# Antibody changes at the helix and strand face of a flavodoxin-like domain

Target, a flavodoxin-like domain-containing protein from Candidatus Methanofastidiosa: MKVCILYDSKFGTGKTCMEYLGSIIQDKGNDVDIYSVKEIKPDSVPDADLYIFSAPTHLANVSGKMKGFLKKIENKEGKRYSVITTCMAPDKSSATETMEKILNEKGMKRAVQSIKIRVKELKGPAEEYSKEQLKDLAKELMEELGD

Starting antibody, variable heavy and light domains: VH: QVQLPESGPRLVKPSETLSLTCSVSGESISRGLNHWTWIRQHPGKGLEWIGNISQTEFAYYSPSLKTRLTISIDTSKNQFYLRLNSATAADTAVYYCARYGALIIHPNRAILVISVWGQGTTVTVSS VL: DIVMTQSPLSLPVTPGEPASISCRSSQSLVDRDRRNLLDWYLQKPGQSPQLLIYLASKRFSGVPDRFSGSGSGTYFTLKISRVEAEDVGVYYCMQNLQYPYTFGQGTKVEIK

Here is the predicted structure of the unmutated complex.
Amino acid sequence: MKVCILYDSKFGTGKTCMEYLGSIIQDKGNDVDIYSVKEIKPDSVPDADLYIFSAPTHLANVSGKMKGFLKKIENKEGKRYSVITTCMAPDKSSATETMEKILNEKGMKRAVQSIKIRVKELKGPAEEYSKEQLKDLAKELMEELGD
Amino acid sequence: QVQLPESGPRLVKPSETLSLTCSVSGESISRGLNHWTWIRQHPGKGLEWIGNISQTEFAYYSPSLKTRLTISIDTSKNQFYLRLNSATAADTAVYYCARYGALIIHPNRAILVISVWGQGTTVTVSS
Amino acid sequence: DIVMTQSPLSLPVTPGEPASISCRSSQSLVDRDRRNLLDWYLQKPGQSPQLLIYLASKRFSGVPDRFSGSGSGTYFTLKISRVEAEDVGVYYCMQNLQYPYTFGQGTKVEIK
Repeated sequence: MKVCILYDSKFGTGKTCMEYLGSIIQDKGNDVDIYSVKEIKPDSVPDADLYIFSAPTHLANVSGKMKGFLKKIENKEGKRYSVITTCMAPDKSSATETMEKILNEKGMKRAVQSIKIRVKELKGPAEEYSKEQLKDLAKELMEELGD
Repeated sequence: QVQLPESGPRLVKPSETLSLTCSVSGESISRGLNHWTWIRQHPGKGLEWIGNISQTEFAYYSPSLKTRLTISIDTSKNQFYLRLNSATAADTAVYYCARYGALIIHPNRAILVISVWGQGTTVTVSS
Repeated sequence: DIVMTQSPLSLPVTPGEPASISCRSSQSLVDRDRRNLLDWYLQKPGQSPQLLIYLASKRFSGVPDRFSGSGSGTYFTLKISRVEAEDVGVYYCMQNLQYPYTFGQGTKVEIK
């Protein structure tokens, strides 16, 4: 299937995570496009079977760049999505819920449960167990959409 | 600026293991959606793709070599490796490492291509 | 495996004249996005291969515009509008559609 990954990343951790996820999805025989929301306009997003959105949190909220990008997405009714956030305190973040609300209002359908990836410091790498979260997410996505 | 020097023994005895290292410099081996690739060229012959590996350690192998071939990656050393067991004279070739990586096409579309090649190293399998 | 067949295998040329190399695949190289996943490489004497053309017709960065690619499906052509001495070497087509990736036999271009 075709998968489009759209991310916002301030310090590179989110980009690194999405590149790793993209590699897993490619290894399973899928086509993957990855874009920074800073480098692509919402109306230029290519057609895909699955859209994966990833953003950092700021003060427990979704990044403003990603939030603005999602509000401008059009013509994606019935398309499937998955949400991933990076944060230092996953249990205190509402960023995934905010992104899901906007995407649902655009008529998109969540493919699997959203995930939150913990980072130990603002500029630090994701924790080592986040690779297992990304492997598990890819497996769930393939089971849900690849039948 | 990205360079992919190959290293390893130039002479391998029949039945022994052919082992090569590709040392990636100028970028992180974990960057992007790259497939780190081995390609060989027999004397006086054309190019043969033999396998690749991604940063997730998932590898694809040429069917003709699959039973003897192992490709591995060490992201902490920025290297990936070729091991070909039970070498024969038919494995004598120039071995290249290469980056099979994303090329961004305007407007913001991507295609995987082999855009960076190592210099190649000649391996001879002979008693 | 997709078999790639090049013609001719040897191509002596006179500098300043055009050259044409063909490549045929045993099955269609068109993907689901209608892209032709065919790449062309040049291996100059004593050098590693270098990418010339991707997606059948797109020139890679730094490749002179005297090189052009065309074709679709199972038949592809590389043309050099005016051959220069620096264009000598072996030209390979490669299918970029599916594992295992496969190359043509190569076309040796040399000055006669």

Residues are numbered sequentially along each chain shown, so the numbers do not follow an antibody numbering scheme. Every structure and binding outcome below is a computed estimate, and only experiments could confirm it.

## The site

The antibody sits against one helix of the target, from about Lys15 to Asp27, and a neighboring strand, Asp31 to Tyr35. The surface is mixed. Gly22, Val32 and Ile34 offer a nonpolar patch, while Glu19, Asp27 and Asp33 bring negative charge and Lys2 and Lys15 bring positive charge.

In the starting model, the heavy chain does most of the work. Leu33 in CDR-H1 packs against Glu19, Gly22, Gln26, Val32 and Ile34 of the target. In CDR-H2, Ser54 and Thr56 hydrogen-bond to Asp27, Gln55 hydrogen-bonds to Ser23, and Phe58 packs on Asp27. In CDR-H3, Asn108 meets Tyr35 and Ile40. The light chain contributes one salt bridge, from Asp33 in CDR-L1 to the target's Lys2.

Each mutant below is compared with the working design, meaning the best version so far.

## Light D33E

The predicted binding change for D33E is a decrease, so the working design stays as it is. Light Asp33 begins with a salt bridge to the target's Lys2. Glutamate keeps the negative charge on a longer side chain, but the model cannot place it with confidence. The extra length may suit this spot less well, though the contacts alone cannot settle that.

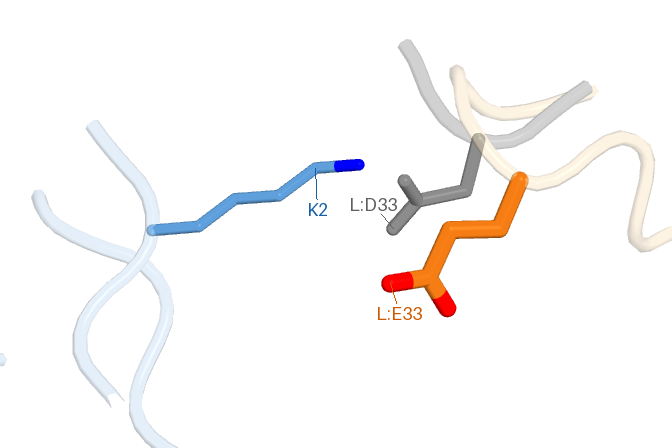
Light D33E beside the target's Lys2, with the old side chain in gray, the new one in orange and the target in blue. Only one of the repeated predictions is pictured each time, with dashes for its possible hydrogen bonds; the discussion ignores those that don't recur across predictions.

## Heavy Y60R

Per the model, Y60R probably enhances recognition of the target, and by a large margin. It becomes the working design. Tyr60, in CDR-H2, makes only slight contact with the target's Asp27. Arg60 hydrogen-bonds to the backbone of Asp27, and nearby heavy Gln55 gains a hydrogen bond to the backbone of Glu19. A positive charge plausibly suits this acidic end of the helix better than a neutral ring.

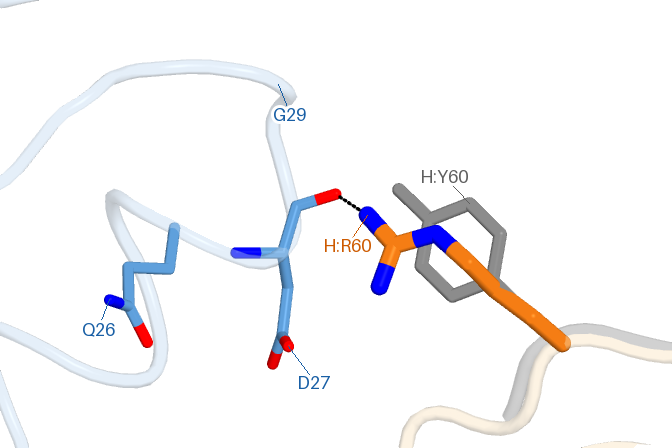
Heavy Y60R near the target's Gln26, Asp27 and Gly29.

## Heavy S28L and A110S

Following S28L and A110S together, predicted binding to the target is enhanced, and the pair is carried forward. In CDR-H1, Ser28 has no steady contact, whereas Leu28 packs on the target's Pro125. In CDR-H3, residue 110 already hydrogen-bonds through its backbone to the target's Asp33, and Ser110 adds a second hydrogen bond to that residue. Heavy Arg31 also shifts, leaving the like charge of Lys15 and hydrogen-bonding to Thr16. The added hydroxyl probably suits the polar aspartate, but the two changes are not separated, so neither can claim the gain.

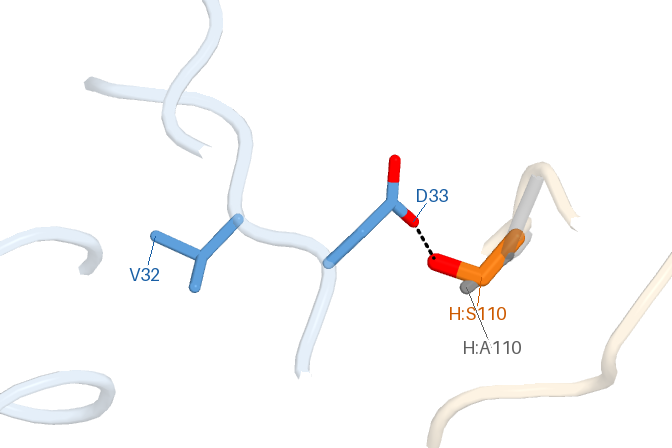
Heavy A110S near the target's Val32 and Asp33.

## Heavy Q55P

The predicted binding change for Q55P is a large decrease, and the working design is kept. Gln55, in CDR-H2, packs on the target's Tyr20 and hydrogen-bonds to Ser23. Pro55 retains only a slight touch on Ser23. Heavy Leu33, Thr56 and Asn108 each lose a packing contact too, while Arg31 gains a salt bridge to Glu19 but again sits near Lys15. Proline has no polar side-chain group to replace the amide, which probably accounts for part of the loss.

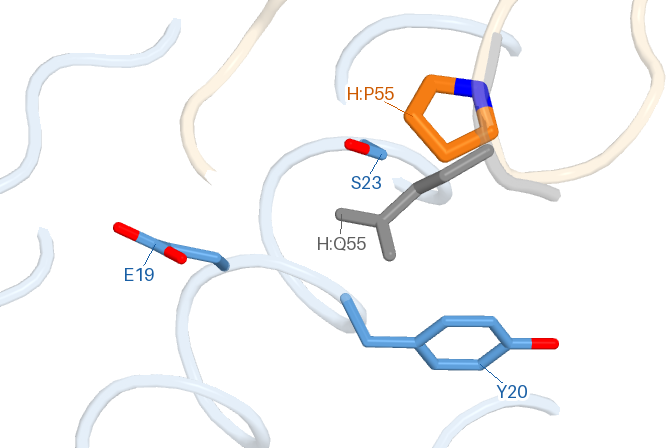
Heavy Q55P near the target's Glu19, Tyr20 and Ser23.

## Heavy L33F

Per the model, L33F probably impairs recognition of the target, and severely. The change is not kept. Leu33, in CDR-H1, lies over the nonpolar patch. Phe33 still packs on Glu19, Gly22, Val32 and Ile34, losing only Gln26. Elsewhere, heavy Arg109 loses a hydrogen bond to the backbone of Asp47, and Arg31 sits near Lys15. These differences look modest beside so large a drop. The bulkier ring may fit poorly, but the contacts do not show it directly.

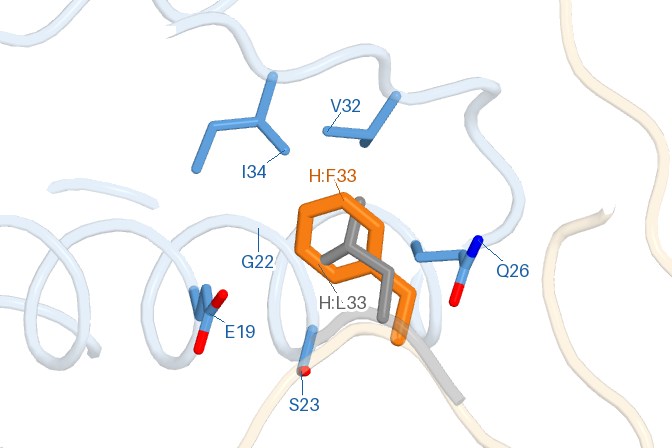
Heavy L33F near the target's Glu19, Gly22, Ser23, Gln26, Val32 and Ile34.

## Heavy H35R and I104R

Following H35R and I104R, predicted binding to the target is enhanced, and this mutant becomes the working design. His35, in CDR-H1, hydrogen-bonds to the target's Gln26; Arg35 forms a salt bridge with Asp27 instead. In CDR-H3, Ile104 has only slight contact with Tyr35, and Arg104 packs on it. Placing positive charge opposite Asp27 is a likely contributor, but the pair was tested together and the credit stays shared.

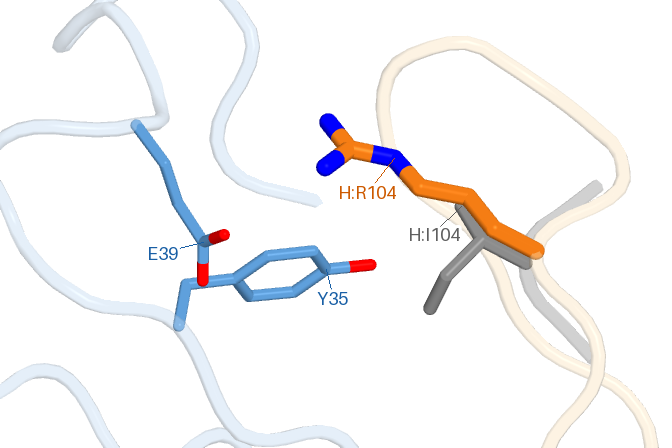
Heavy I104R near the target's Tyr35 and Glu39.

## Heavy L112Q and I114M

The predicted binding change for L112Q with I114M is essentially none, so the working design stays as it is. Both residues are in CDR-H3. Leu112 lightly touches the target's Gln26, and Gln112 does the same. Residue 114 has no steady target contact as either isoleucine or methionine. With so little contact before or after, a flat result is unsurprising.

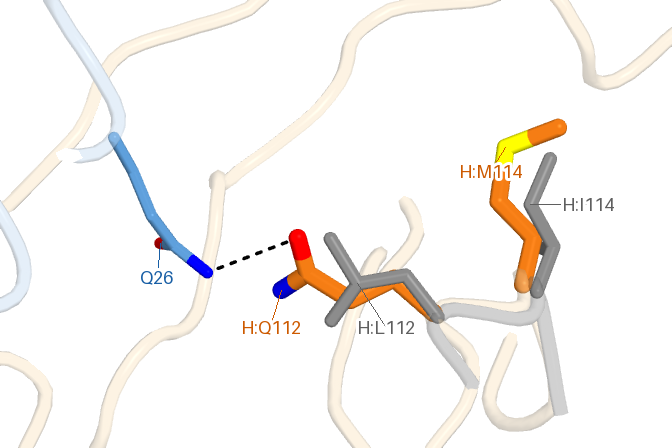
Heavy L112Q and I114M, with the target's Gln26.

## Heavy R31H and T56W

Per the model, R31H and T56W together probably impair recognition of the target, and by a wide margin. Neither is carried forward. In the working design, Arg31 of CDR-H1 hydrogen-bonds to the target's Thr16, despite lying near the like charge of Lys15. Thr56 of CDR-H2 packs on Tyr20, Ser23 and Ile24 and hydrogen-bonds to Asp27. Neither new side chain is placed with confidence. Tryptophan is much larger than threonine and may crowd this spot, but the test cannot divide the blame.

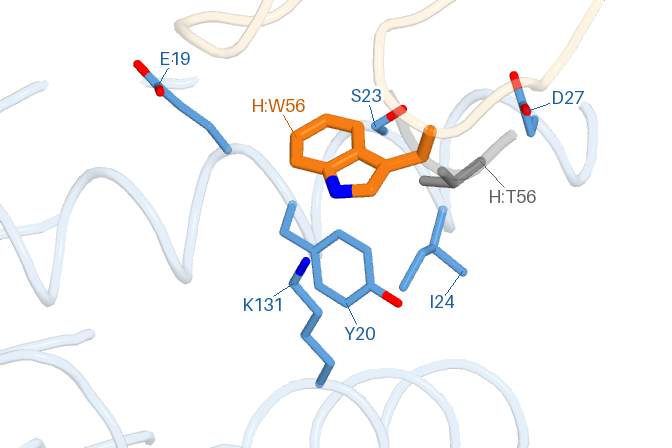
Heavy T56W near the target's Glu19, Tyr20, Ser23, Ile24, Asp27 and Lys131.

## Heavy S54Y

Following S54Y, predicted binding to the target is greatly reduced, and the change is dropped. Ser54, in CDR-H2, is small and hydrogen-bonds to the target's Asp27. Tyr54 packs on Gln26 instead. The salt bridge from heavy Arg35 to Asp27 disappears, as does the backbone hydrogen bond from heavy Ser110 to Asp33. Light Asp33 does move away from the like charge of Asp31, but that relief does not offset the rest. The larger side chain probably disturbs the contacts around Asp27.

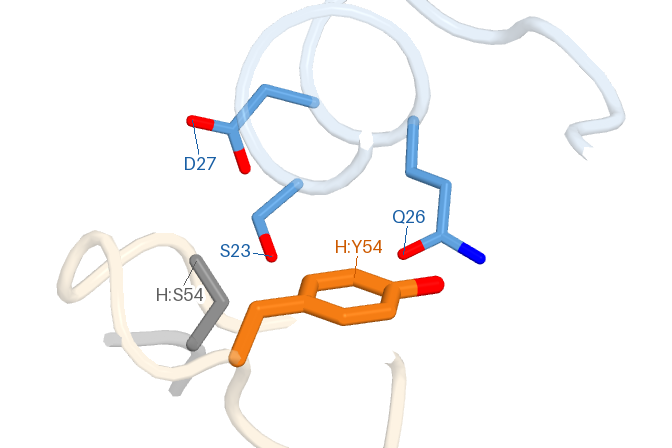
Heavy S54Y near the target's Ser23, Gln26 and Asp27.

## Heavy L33H and F58N

The predicted binding change for L33H with F58N is a large decrease, and the working design remains. Leu33 packs on Glu19, Gly22, Val32 and Ile34 of the target, while Phe58, in CDR-H2, packs on Asp27. Neither replacement has a confidently modeled position. Both swap a nonpolar side chain for a more polar one, which probably weakens packing, though the share belonging to each is unknown.

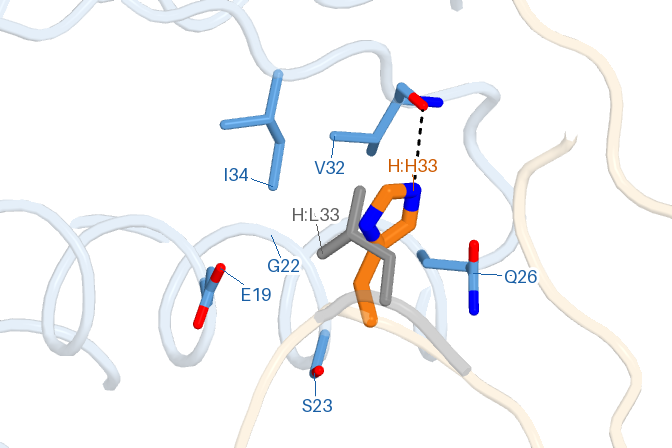
Heavy L33H near the target's Glu19, Gly22, Ser23, Gln26, Val32 and Ile34.

## Heavy T56V and N108G

Per the model, T56V and N108G together probably impair recognition of the target. The working design does not change. Val56 still packs on the target's Tyr20 and Ile24 but loses Ser23 and the hydrogen bond to Asp27. In CDR-H3, Gly108 keeps the backbone hydrogen bond to Tyr35 but loses packing on Ile40 and the side-chain hydrogen bond to the backbone of Ser44. Heavy Gly32, Leu33 and Gln55 gain contacts with Ser23, evidently without full compensation. Both changes remove polar side-chain groups, a plausible shared cause.

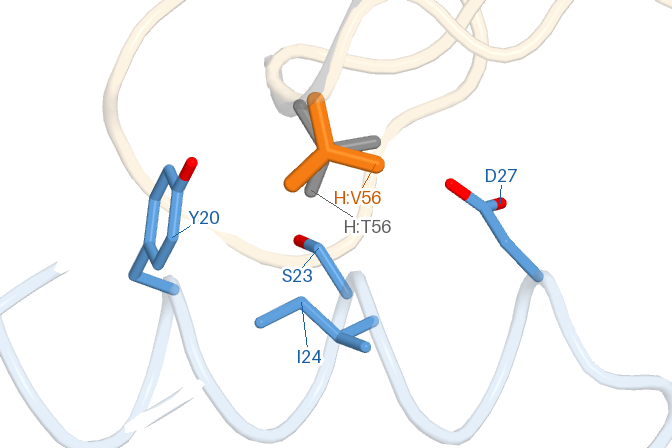
Heavy T56V near the target's Tyr20, Ser23, Ile24 and Asp27.

## Heavy S30G and L33P

Following S30G and L33P, predicted binding to the target is greatly reduced, and neither is kept. Both lie in CDR-H1. Ser30 only grazes the target's Thr16, whereas Leu33 covers the nonpolar patch. Neither new residue is confidently placed. The loss of leucine's packing is the likelier problem, given how little Ser30 touches, but the pair does not prove it.

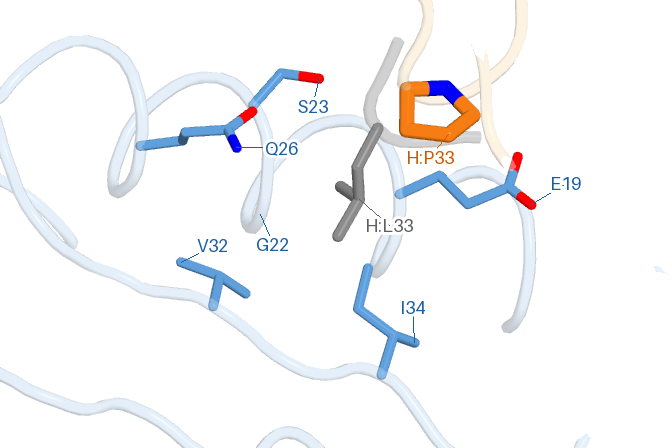
Heavy L33P near the target's Glu19, Gly22, Ser23, Gln26, Val32 and Ile34.

## Heavy Q55V and light D33W

The predicted binding change for heavy Q55V with light D33W is a decrease, so the working design stands. Val55 still packs on the target's Tyr20 but loses the hydrogen bond to Ser23. Light Trp33 packs on Lys2 and hydrogen-bonds to Asp31, but gives up the salt bridge to Lys2. Heavy Ser110 also loses both hydrogen bonds to Asp33, while Arg31 packs on Lys15. Losing polar and charged partners probably matters here, with the two positions unresolved.

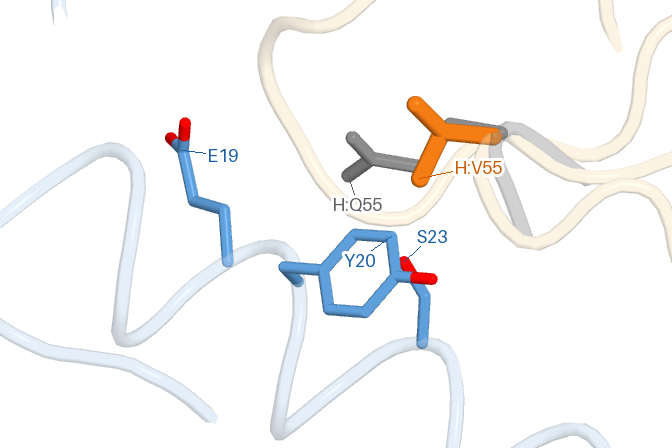
Heavy Q55V near the target's Glu19, Tyr20 and Ser23.

## Heavy G32L and L33A

Per the model, G32L and L33A together probably impair recognition of the target, again by a large margin. The working design is unchanged. Gly32 hydrogen-bonds through its backbone to the target's Glu19, beside Leu33 on its nonpolar patch. Neither replacement is confidently placed. Alanine is smaller than leucine and probably fills the patch less well, while leucine at 32 adds bulk where there was none. Either could contribute.

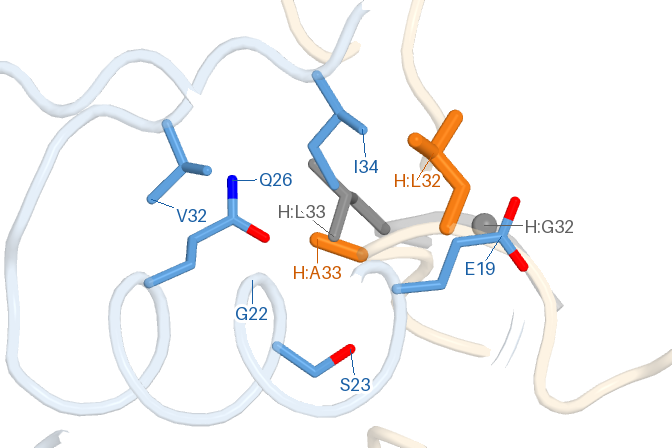
Heavy G32L and L33A near the target's Glu19, Gly22, Ser23, Gln26, Val32 and Ile34.

## Heavy R104K and S110P

Following R104K and S110P, predicted binding to the target is reduced, and the changes are set aside. Arg104 packs on the target's Tyr35, but Lys104 only brushes Ile34. Pro110 packs on Asp33 in place of Ser110's two hydrogen bonds. Heavy Asn108 also loses its hydrogen bond to the backbone of Ser44. Proline cannot supply serine's hydroxyl, a likely but unisolated part of the loss.

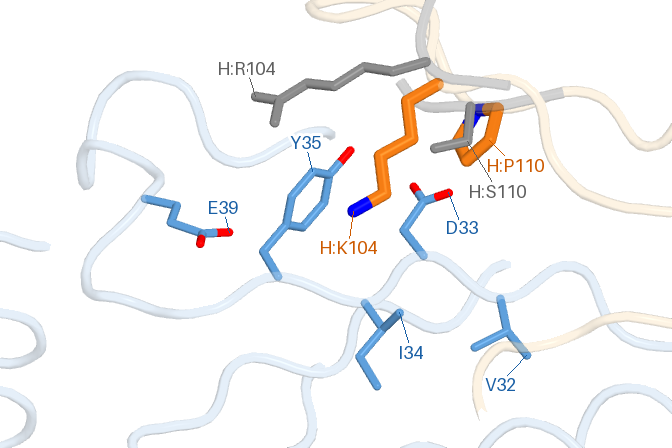
Heavy R104K and S110P near the target's Val32, Asp33, Ile34, Tyr35 and Glu39.

## The final design

The best design overall is the mutant that took on H35R and I104R, on top of Y60R, S28L and A110S. Its predicted binding is far better than the starting antibody's.

Final antibody, variable heavy and light domains: VH: QVQLPESGPRLVKPSETLSLTCSVSGELISRGLNRWTWIRQHPGKGLEWIGNISQTEFARYSPSLKTRLTISIDTSKNQFYLRLNSATAADTAVYYCARYGALRIHPNRSILVISVWGQGTTVTVSS VL: DIVMTQSPLSLPVTPGEPASISCRSSQSLVDRDRRNLLDWYLQKPGQSPQLLIYLASKRFSGVPDRFSGSGSGTYFTLKISRVEAEDVGVYYCMQNLQYPYTFGQGTKVEIK

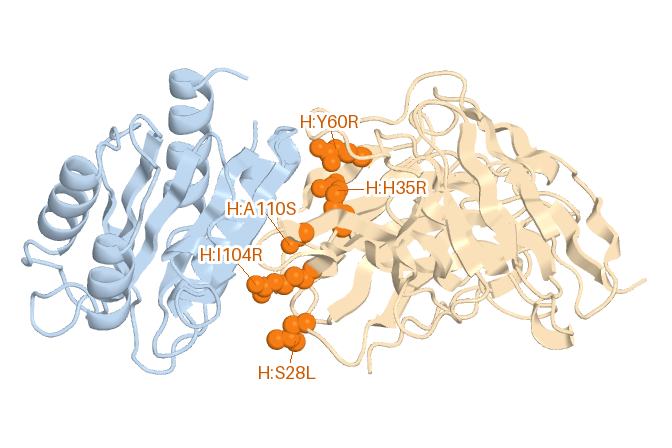
The whole final complex, with the target in pale blue, the antibody in pale orange and the side chains that differ from the start as orange spheres.

## What this target wants from a binder

The predictions favor a heavy chain that keeps leucine at position 33, over the patch formed by Gly22, Val32 and Ile34. Phenylalanine alone is predicted to be far worse there, and histidine, proline and alanine fare equally badly, though each of those came with a second change.

Around the target's Asp27, they favor small polar residues at 54 and 56 and positive charge at 60 and 35. Arginine at 60 is the clearest gain, since it was tested alone; arginine at 35 shares its credit with arginine at 104, which packs on Tyr35. Bulk at 54 is best avoided, and probably at 56 too.

Glutamine at 55 is worth keeping for its contacts with Tyr20 and Ser23. Serine at 110 and asparagine at 108 also look useful for their hydrogen bonds, though only paired changes tested them. On the light chain, aspartate at 33 pairs with Lys2, and neither replacement tried improves the prediction.